Biochemist: One arginine stands out on this target, in a loop touched by both antibody chains. The target is a CSD domain-containing protein from Schitoviridae, possibly just one domain of it, and the binder is an antibody Fv.

The target sequence is: MTQPQNGTVTWFSKVKGYGFAKVEGIEGDVMVHQSVIAMDGYRFLKPNQEITIVGTEQTDRGLRAVKVEV

The starting Fv is: VH: QVQLVQSGAEVKKPGASVKVSCKASGYTFTNYAIHWVRQAPGQGLEWMGRIRTNDGDTKYAPRLQDRVTMTRDTSTSTVYMELSSLRSEDTAVYYCARGGSYTRYYWGQGTTVTVSS VL: DVVMTQSPLSLPVTLGQPASISCKSSQSLLDELGINLLNWFQQRPGQSPRRLIYWASNRDSGVPDRFSGSGSGTDFTLKISRVEAEDVGVYYCMQDKEHPYTFGQGTRLEIK

Predicted structure:
Amino acid sequence: MTQPQNGTVTWFSKVKGYGFAKVEGIEGDVMVHQSVIAMDGYRFLKPNQEITIVGTEQTDRGLRAVKVEV
Amino acid sequence: QVQLVQSGAEVKKPGASVKVSCKASGYTFTNYAIHWVRQAPGQGLEWMGRIRTNDGDTKYAPRLQDRVTMTRDTSTSTVYMELSSLRSEDTAVYYCARGGSYTRYYWGQGTTVTVSS
Amino acid sequence: DVVMTQSPLSLPVTLGQPASISCKSSQSLLDELGINLLNWFQQRPGQSPRRLIYWASNRDSGVPDRFSGSGSGTDFTLKISRVEAEDVGVYYCMQDKEHPYTFGQGTRLEIK
Repeated sequence: MTQPQNGTVTWFSKVKGYGFAKVEGIEGDVMVHQSVIAMDGYRFLKPNQEITIVGTEQTDRGLRAVKVEV
Repeated sequence: QVQLVQSGAEVKKPGASVKVSCKASGYTFTNYAIHWVRQAPGQGLEWMGRIRTNDGDTKYAPRLQDRVTMTRDTSTSTVYMELSSLRSEDTAVYYCARGGSYTRYYWGQGTTVTVSS
Repeated sequence: DVVMTQSPLSLPVTLGQPASISCKSSQSLLDELGINLLNWFQQRPGQSPRRLIYWASNRDSGVPDRFSGSGSGTDFTLKISRVEAEDVGVYYCMQDKEHPYTFGQGTRLEIK
């Protein structure tokens, strides 16, 4: 069971629908796609926004967030 | 700081096997896959395969899949690449790398494997 | 396998002049998220490879802004706006969309 982790958005492209966050306890960036953001309306994030990462998955290209709560 | 340290150079005869280690430090080992890339003298880069460190799942380049085996030991944060039935064309520098489009690339220092009769 | 074809394979350049390297893939590198899974690596003599560009156009951390990448789908370009002596080396494109991951043949950049 994956514990929620605190994260801070480093950058996010509203137009492209993806970006990166720094996550507590993780050395590298974690990729965030708009499809995993739990919010109403158009899903996007702002630089320096505090978020909650609920699960990460190892991919061949690095870590991706499974679910993001705002 | 992220670091990948590989085992030392090897000299092997045709038909033998070689096992190269890659010890990771400075990050959570089980968060990132490790890729192996080799480079024959004066030649380009060839992706050999990767291992996911959380579950040990592997994917190999089809040209090598009959002869390559990758394993990991989470207790020592170490990945191993074994290449069997060595031929002279396997003479190369072998690199381990942590990387991909979602993260930064970190490369091991390379391990020279020389296959000669 | 996705075939990655670079041109030119040899690129002599006068210091301070621009350089341009083409990379073509045998199939589209756009993934389902609209990301071009194309990378550019630099390998200086005697060194491990270093990534310069990811997602076709994003510079990796610490890469000088004289390096830029462009392109989409199957056609990609790496540009160096003003070549410096430290840019000598071999440049590789690499796709990480489909297994096996594949590199172009490399473009050797030399100062003439």

Structural biologist: That arginine is R61. Binder residues carry HC or LC, for heavy or light chain, and unprefixed residues are the target's. Numbering is sequential along each chain. None of these binders has been made or assayed, so structures and outcomes alike are predictions.

Biochemist: The starting Fv is our reference until something beats it. LC L37, in CDR-L1, rests against R61. What does LC L37Y do?

Structural biologist: It scores level with the reference. Tyrosine also leans on R61, so either side chain seems to serve.

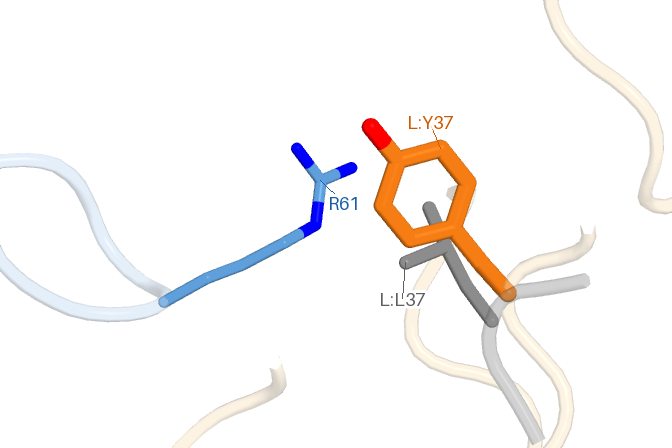
LC L37Y beside R61, with the old side chain gray, the new one orange and the target blue. Only one of the repeated predictions is pictured each time, with dashes for its possible hydrogen bonds; the description keeps to bonds found in a majority of the models.

Biochemist: HC T103, in CDR-H3, only grazes R61 and G62. How about HC T103S?

Structural biologist: The candidate scores about the same. Serine gains a backbone hydrogen bond with R61, while HC N54 loses touch with Q58.

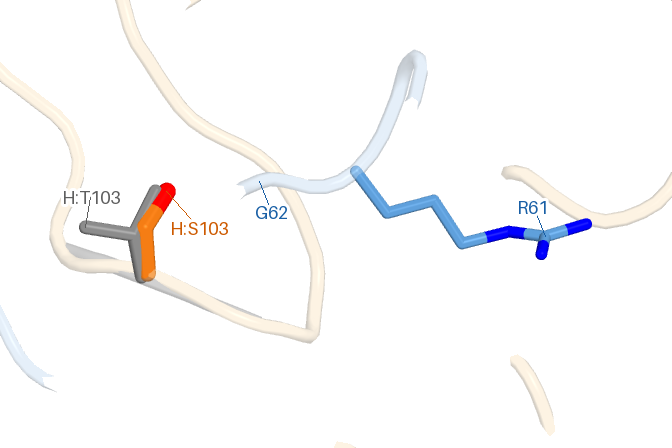
HC T103S with target R61 and G62.

Biochemist: And HC N54I, where that CDR-H2 asparagine lies against Q58?

Structural biologist: Again it scores level. Isoleucine keeps the contact, while HC R52 trades its D60 salt bridge for a bond to the Q58 backbone, perhaps an even exchange.

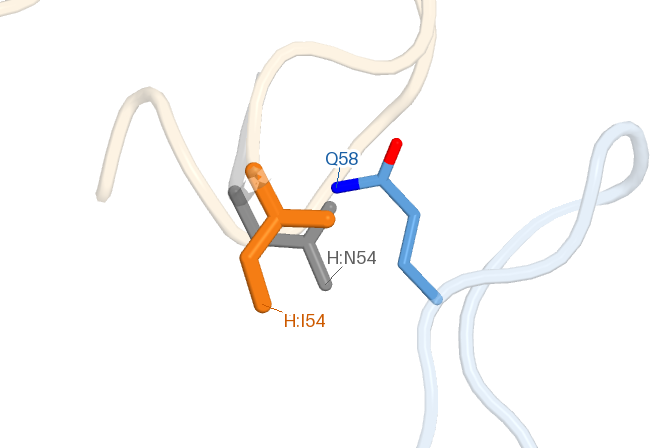
HC N54I with target Q58.

Biochemist: HC A33Q comes with LC L33Y. The alanine's backbone bonds to Q58, and the leucine touches the target's H33.

Structural biologist: Together they score on a par with the reference, although the pose shifts. Glutamine bonds to the T59 and D60 backbones, and tyrosine meets Y18, F20 and M31. Lost contacts with D60 and E27 may offset those gains.

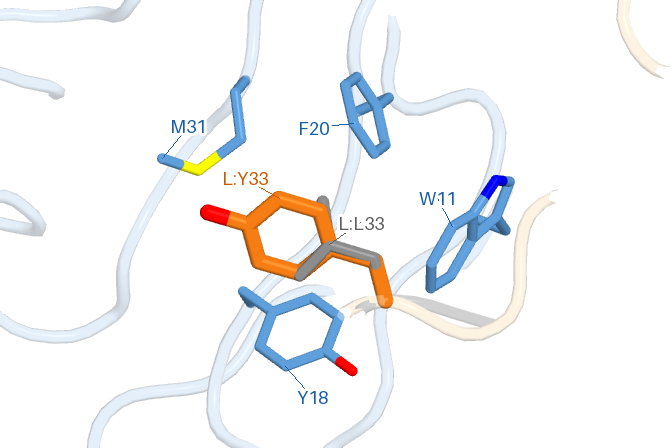
LC L33Y with target W11, Y18, F20 and M31, the old binder overlaid on the new pose.

Biochemist: What about HC A33Y with HC Y102F? That CDR-H3 tyrosine contacts M31, T59, R61, G62 and R64, and hydrogen-bonds to R61.

Structural biologist: The pair scores below the reference, and no reliable pose emerges. Crowding near Q58 or the missing hydroxyl could be responsible, but neither swap is isolated.

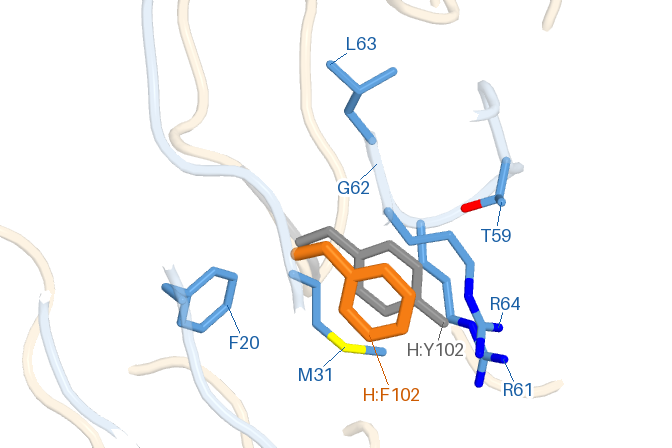
HC Y102F amid target F20, M31, T59 and R61 through R64.

Biochemist: Now take HC N31D with HC R52K. The CDR-H1 asparagine touches L63, while the CDR-H2 arginine lies along Q58 and forms a salt bridge with D60.

Structural biologist: This candidate scores above the reference and replaces it. Aspartate keeps the L63 contact and bonds to Q58 through its own backbone. Lysine stays against Q58 without the salt bridge. The added bond may help, though the credit belongs to the pair.

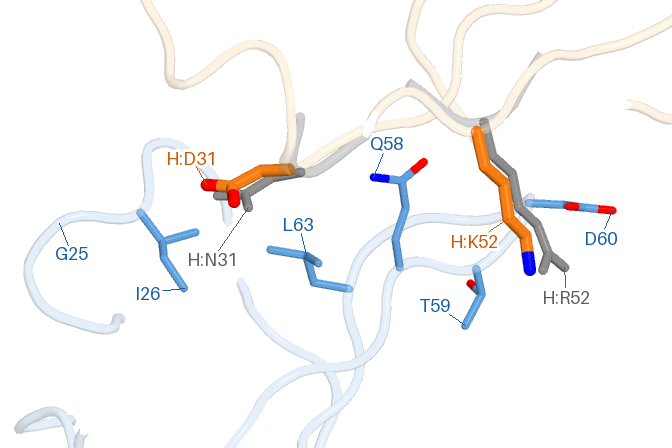
HC N31D and HC R52K near target Q58, T59, D60 and L63.

Biochemist: Suppose that lysine against Q58 changes again, with HC K52N?

Structural biologist: It scores about even, so lysine stays. Asparagine hydrogen-bonds to Q58 and LC D31 pairs with R61, but the bonds from HC D31 to Q58 and HC H35 to D60 disappear, plausibly cancelling the benefit.

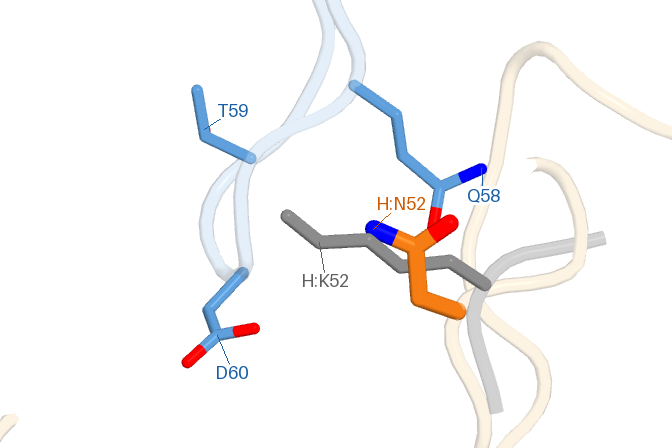
HC K52N with target Q58, T59 and D60.

Biochemist: In CDR-L3, the backbone of LC D96 bonds to R61. What happens with LC D96R?

Structural biologist: It scores far below the reference, with no trustworthy pose to inspect. Turning a negative charge positive beside R61 probably creates repulsion.

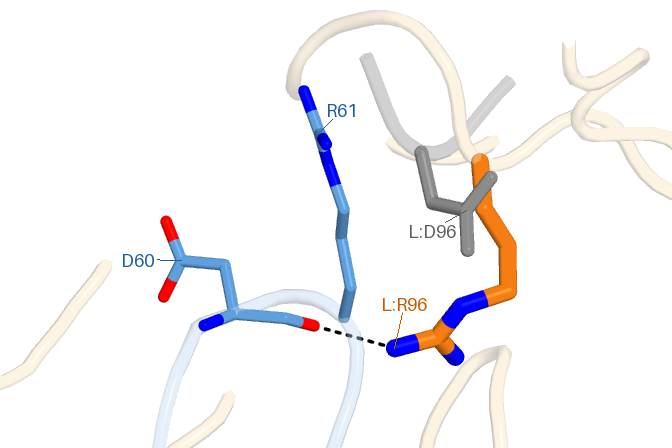
LC D96R with target D60 and R61.

Biochemist: HC Y32, in CDR-H1, bonds to the G28 backbone and covers G62 and L63. How does HC Y32H fare?

Structural biologist: That one scores below the reference. Histidine bonds to the E27 backbone instead and keeps L63 but not G62, while HC D31 loses its Q58 bond. The smaller ring seems less able to span both target loops.

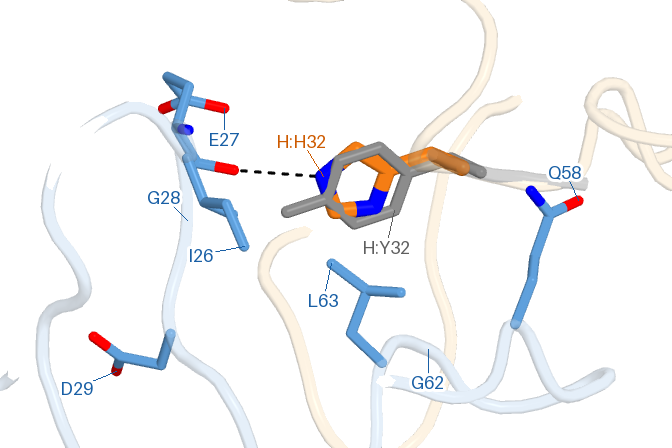
HC Y32H near target E27, G28, Q58, G62 and L63.

Biochemist: HC R98, at the base of CDR-H3, forms a salt bridge with E27. What of HC R98N?

Structural biologist: It scores level, and arginine stays. Asparagine makes no lasting contact, but new bonds from HC G100 to G62 and HC Y102 to T59 may compensate.

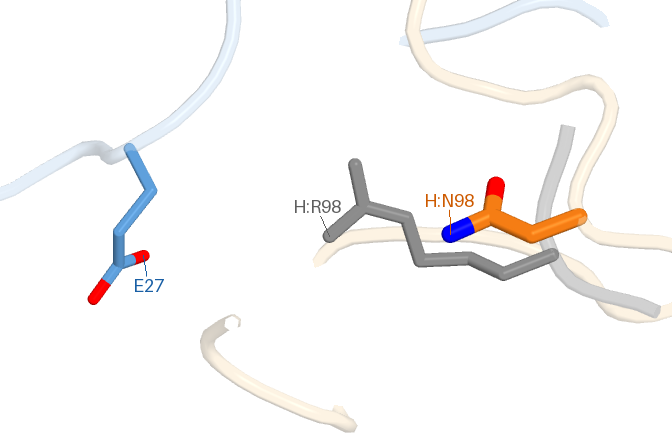
HC R98N with target E27.

Biochemist: Back at the threonine that skims R61 and G62, what does HC T103P do?

Structural biologist: Proline scores above the reference and is carried forward. It only brushes D29, but neighboring HC Y102 gains a backbone-to-backbone bond with that residue while leaving M31. Proline restricts the backbone, so it may help by shaping the loop.

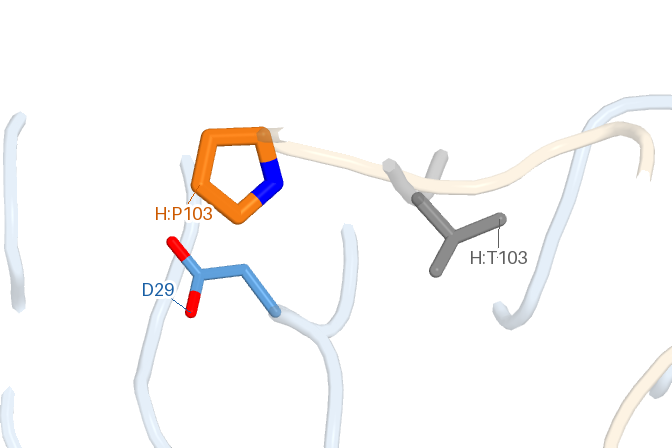
HC T103P with target D29, the old binder overlaid on the new pose.

Biochemist: Then HC P103S, replacing that light touch on D29?

Structural biologist: The candidate scores far below the reference. Serine's backbone bonds with R61, and HC Y102 loses its D29 bond and F20 contact. Serine roughly matches threonine in the starting Fv, so the drop probably reflects losing the proline's loop shape.

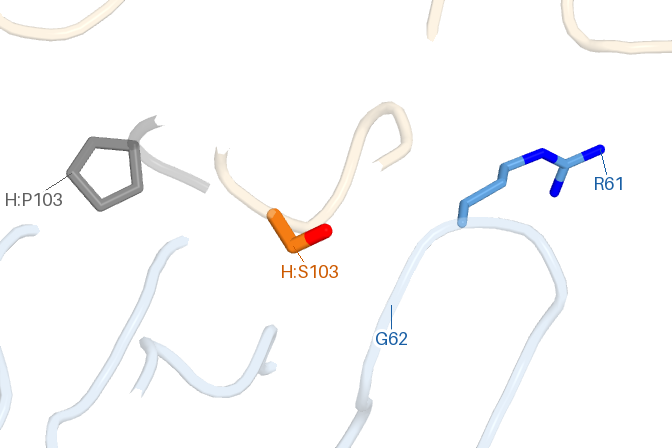
HC P103S with target R61 and G62, the old binder overlaid on the new pose.

Biochemist: Nearby, HC G100 lightly touches D60 through L63. How does HC G100P compare?

Structural biologist: It scores below the reference, despite meeting R61 and bonding with the G62 backbone. The contacts don't explain that, though the loop may need glycine's flexibility here.

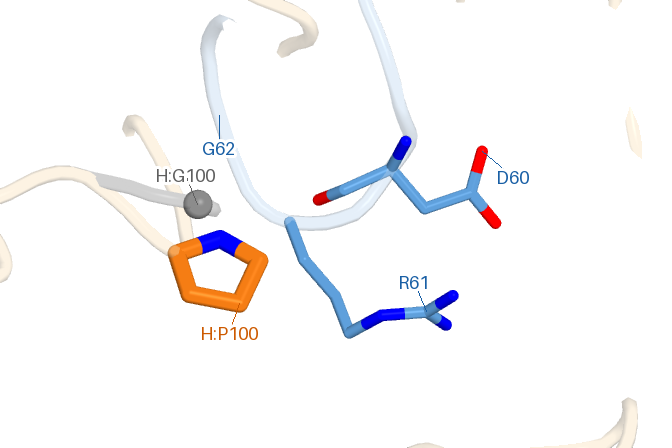
HC G100P with target D60, R61 and G62.

Biochemist: HC Y102 now rests on F20 and R61 and bonds to the D29 and R61 backbones. What about HC Y102E?

Structural biologist: It scores above the reference and takes its place. Glutamate keeps the F20 contact and D29 backbone bond and adds a hydrogen bond to W11, whose ring NH suits a carboxylate. HC H35 also regains a bond to D60. These gains apparently outweigh the nearby negative charge of D29.

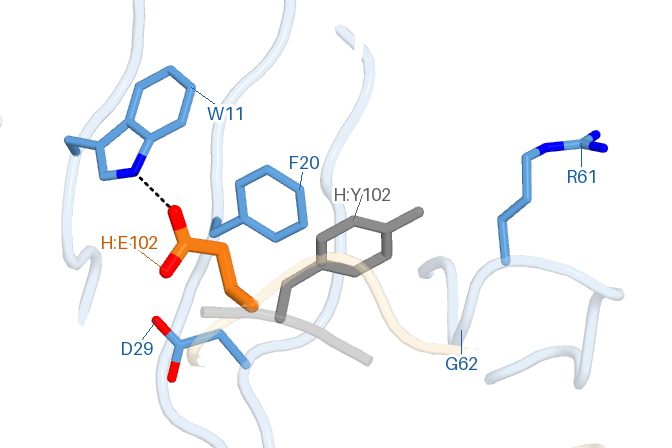
HC Y102E with target W11, F20, D29, R61 and G62.

Biochemist: HC H35, in CDR-H1, sits against D60 and bonds to its backbone. And HC H35K?

Structural biologist: Lysine scores far below the reference. It keeps the bond but loses the close fit, and contacts with Q58, R61 and D29 drop away elsewhere. The ring's shape may matter more than an opposite charge.

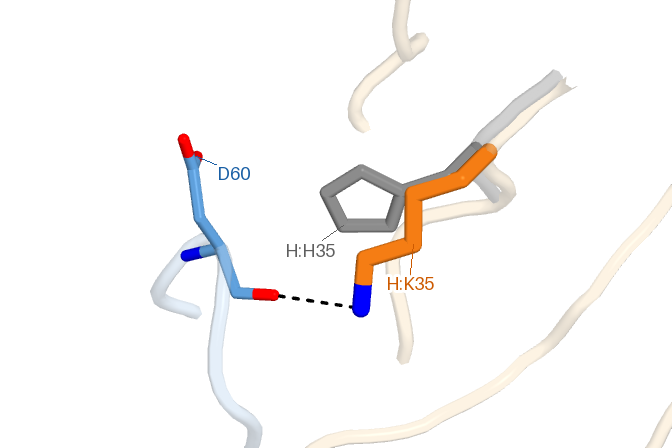
HC H35K with target D60.

Biochemist: Consider HC R50H with LC Y54L. The CDR-H2 arginine forms a salt bridge with D60, and the framework tyrosine touches F20.

Structural biologist: Together they score far below the reference. Both still touch their partners, but the salt bridge goes, as does a bond from HC S101 to R61. Lost charge pairing, lost aromatic contact or both could explain it.

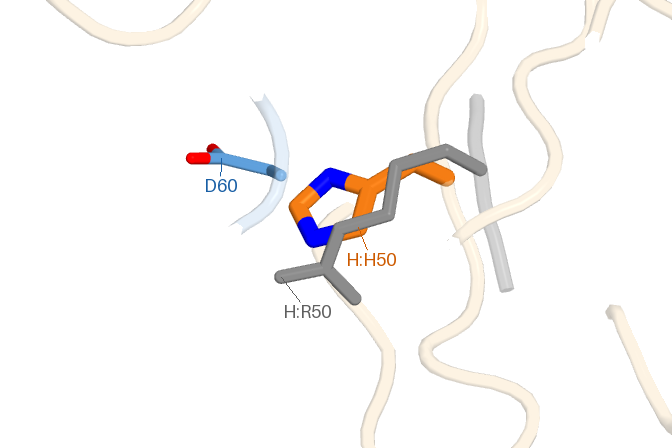
HC R50H with target D60.

Biochemist: LC I35, in CDR-L1, leans on Y18. Where does LC I35Y land?

Structural biologist: It scores far below the reference, even though tyrosine reaches the target's Y18, M31 and H33. The contacts offer no clear reason.

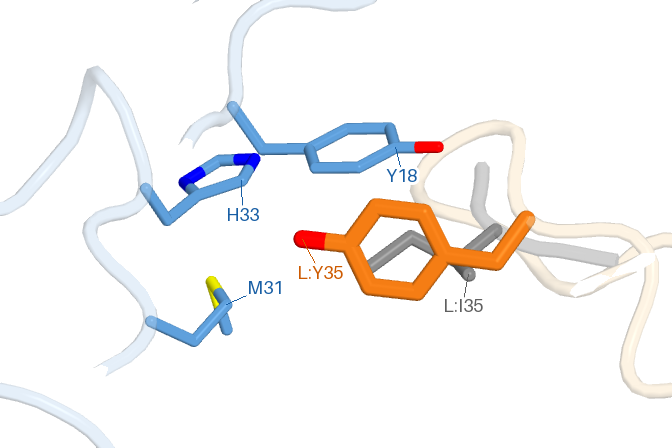
LC I35Y with target Y18, M31 and H33.

Biochemist: Which candidate is best overall?

Structural biologist: The one carrying HC N31D, HC R52K, HC Y102E and HC T103P. It scores far above the start, with moderate confidence in its predicted interface.

Its sequence is: VH: QVQLVQSGAEVKKPGASVKVSCKASGYTFTDYAIHWVRQAPGQGLEWMGRIKTNDGDTKYAPRLQDRVTMTRDTSTSTVYMELSSLRSEDTAVYYCARGGSEPRYYWGQGTTVTVSS VL: DVVMTQSPLSLPVTLGQPASISCKSSQSLLDELGINLLNWFQQRPGQSPRRLIYWASNRDSGVPDRFSGSGSGTDFTLKISRVEAEDVGVYYCMQDKEHPYTFGQGTRLEIK

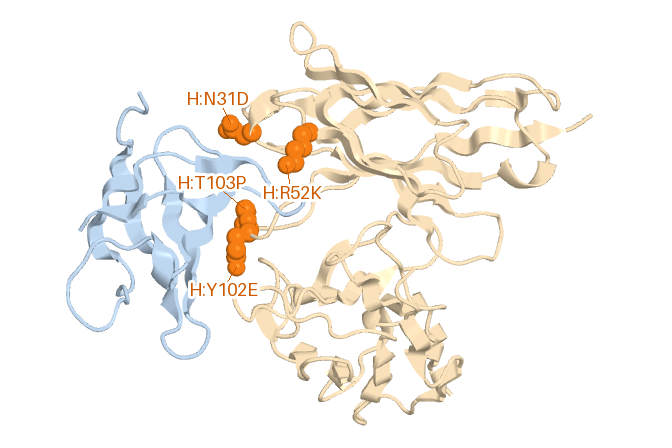
The whole final complex, with the target pale blue, the binder pale orange and side chains that differ from the start as orange spheres.

Biochemist: So what does this target want from a binder?

Structural biologist: The predictions favor a largely polar grip on the loop from Q58 to L63. HC D31 and HC K52, favored as a pair, sit by Q58. The ring of HC H35 and the positive HC R50 meet D60, acidic LC D96 lies beside R61, and aromatic HC Y32 spans from G28 to L63.

In CDR-H3 they favor flexible HC G100, a hydrogen-bond acceptor facing W11 at HC E102, and rigid HC P103. The strand surface of Y18, F20 and M31 is covered by aliphatic LC I35 and aromatic LC Y54 and LC W55.

They disfavor positive side chains replacing LC D96 or HC H35, a smaller ring at HC Y32 and a bulky one at LC I35. The same goes for HC R50H with LC Y54L, and HC A33Y with HC Y102F. Extra contacts alone do not ensure better predicted binding.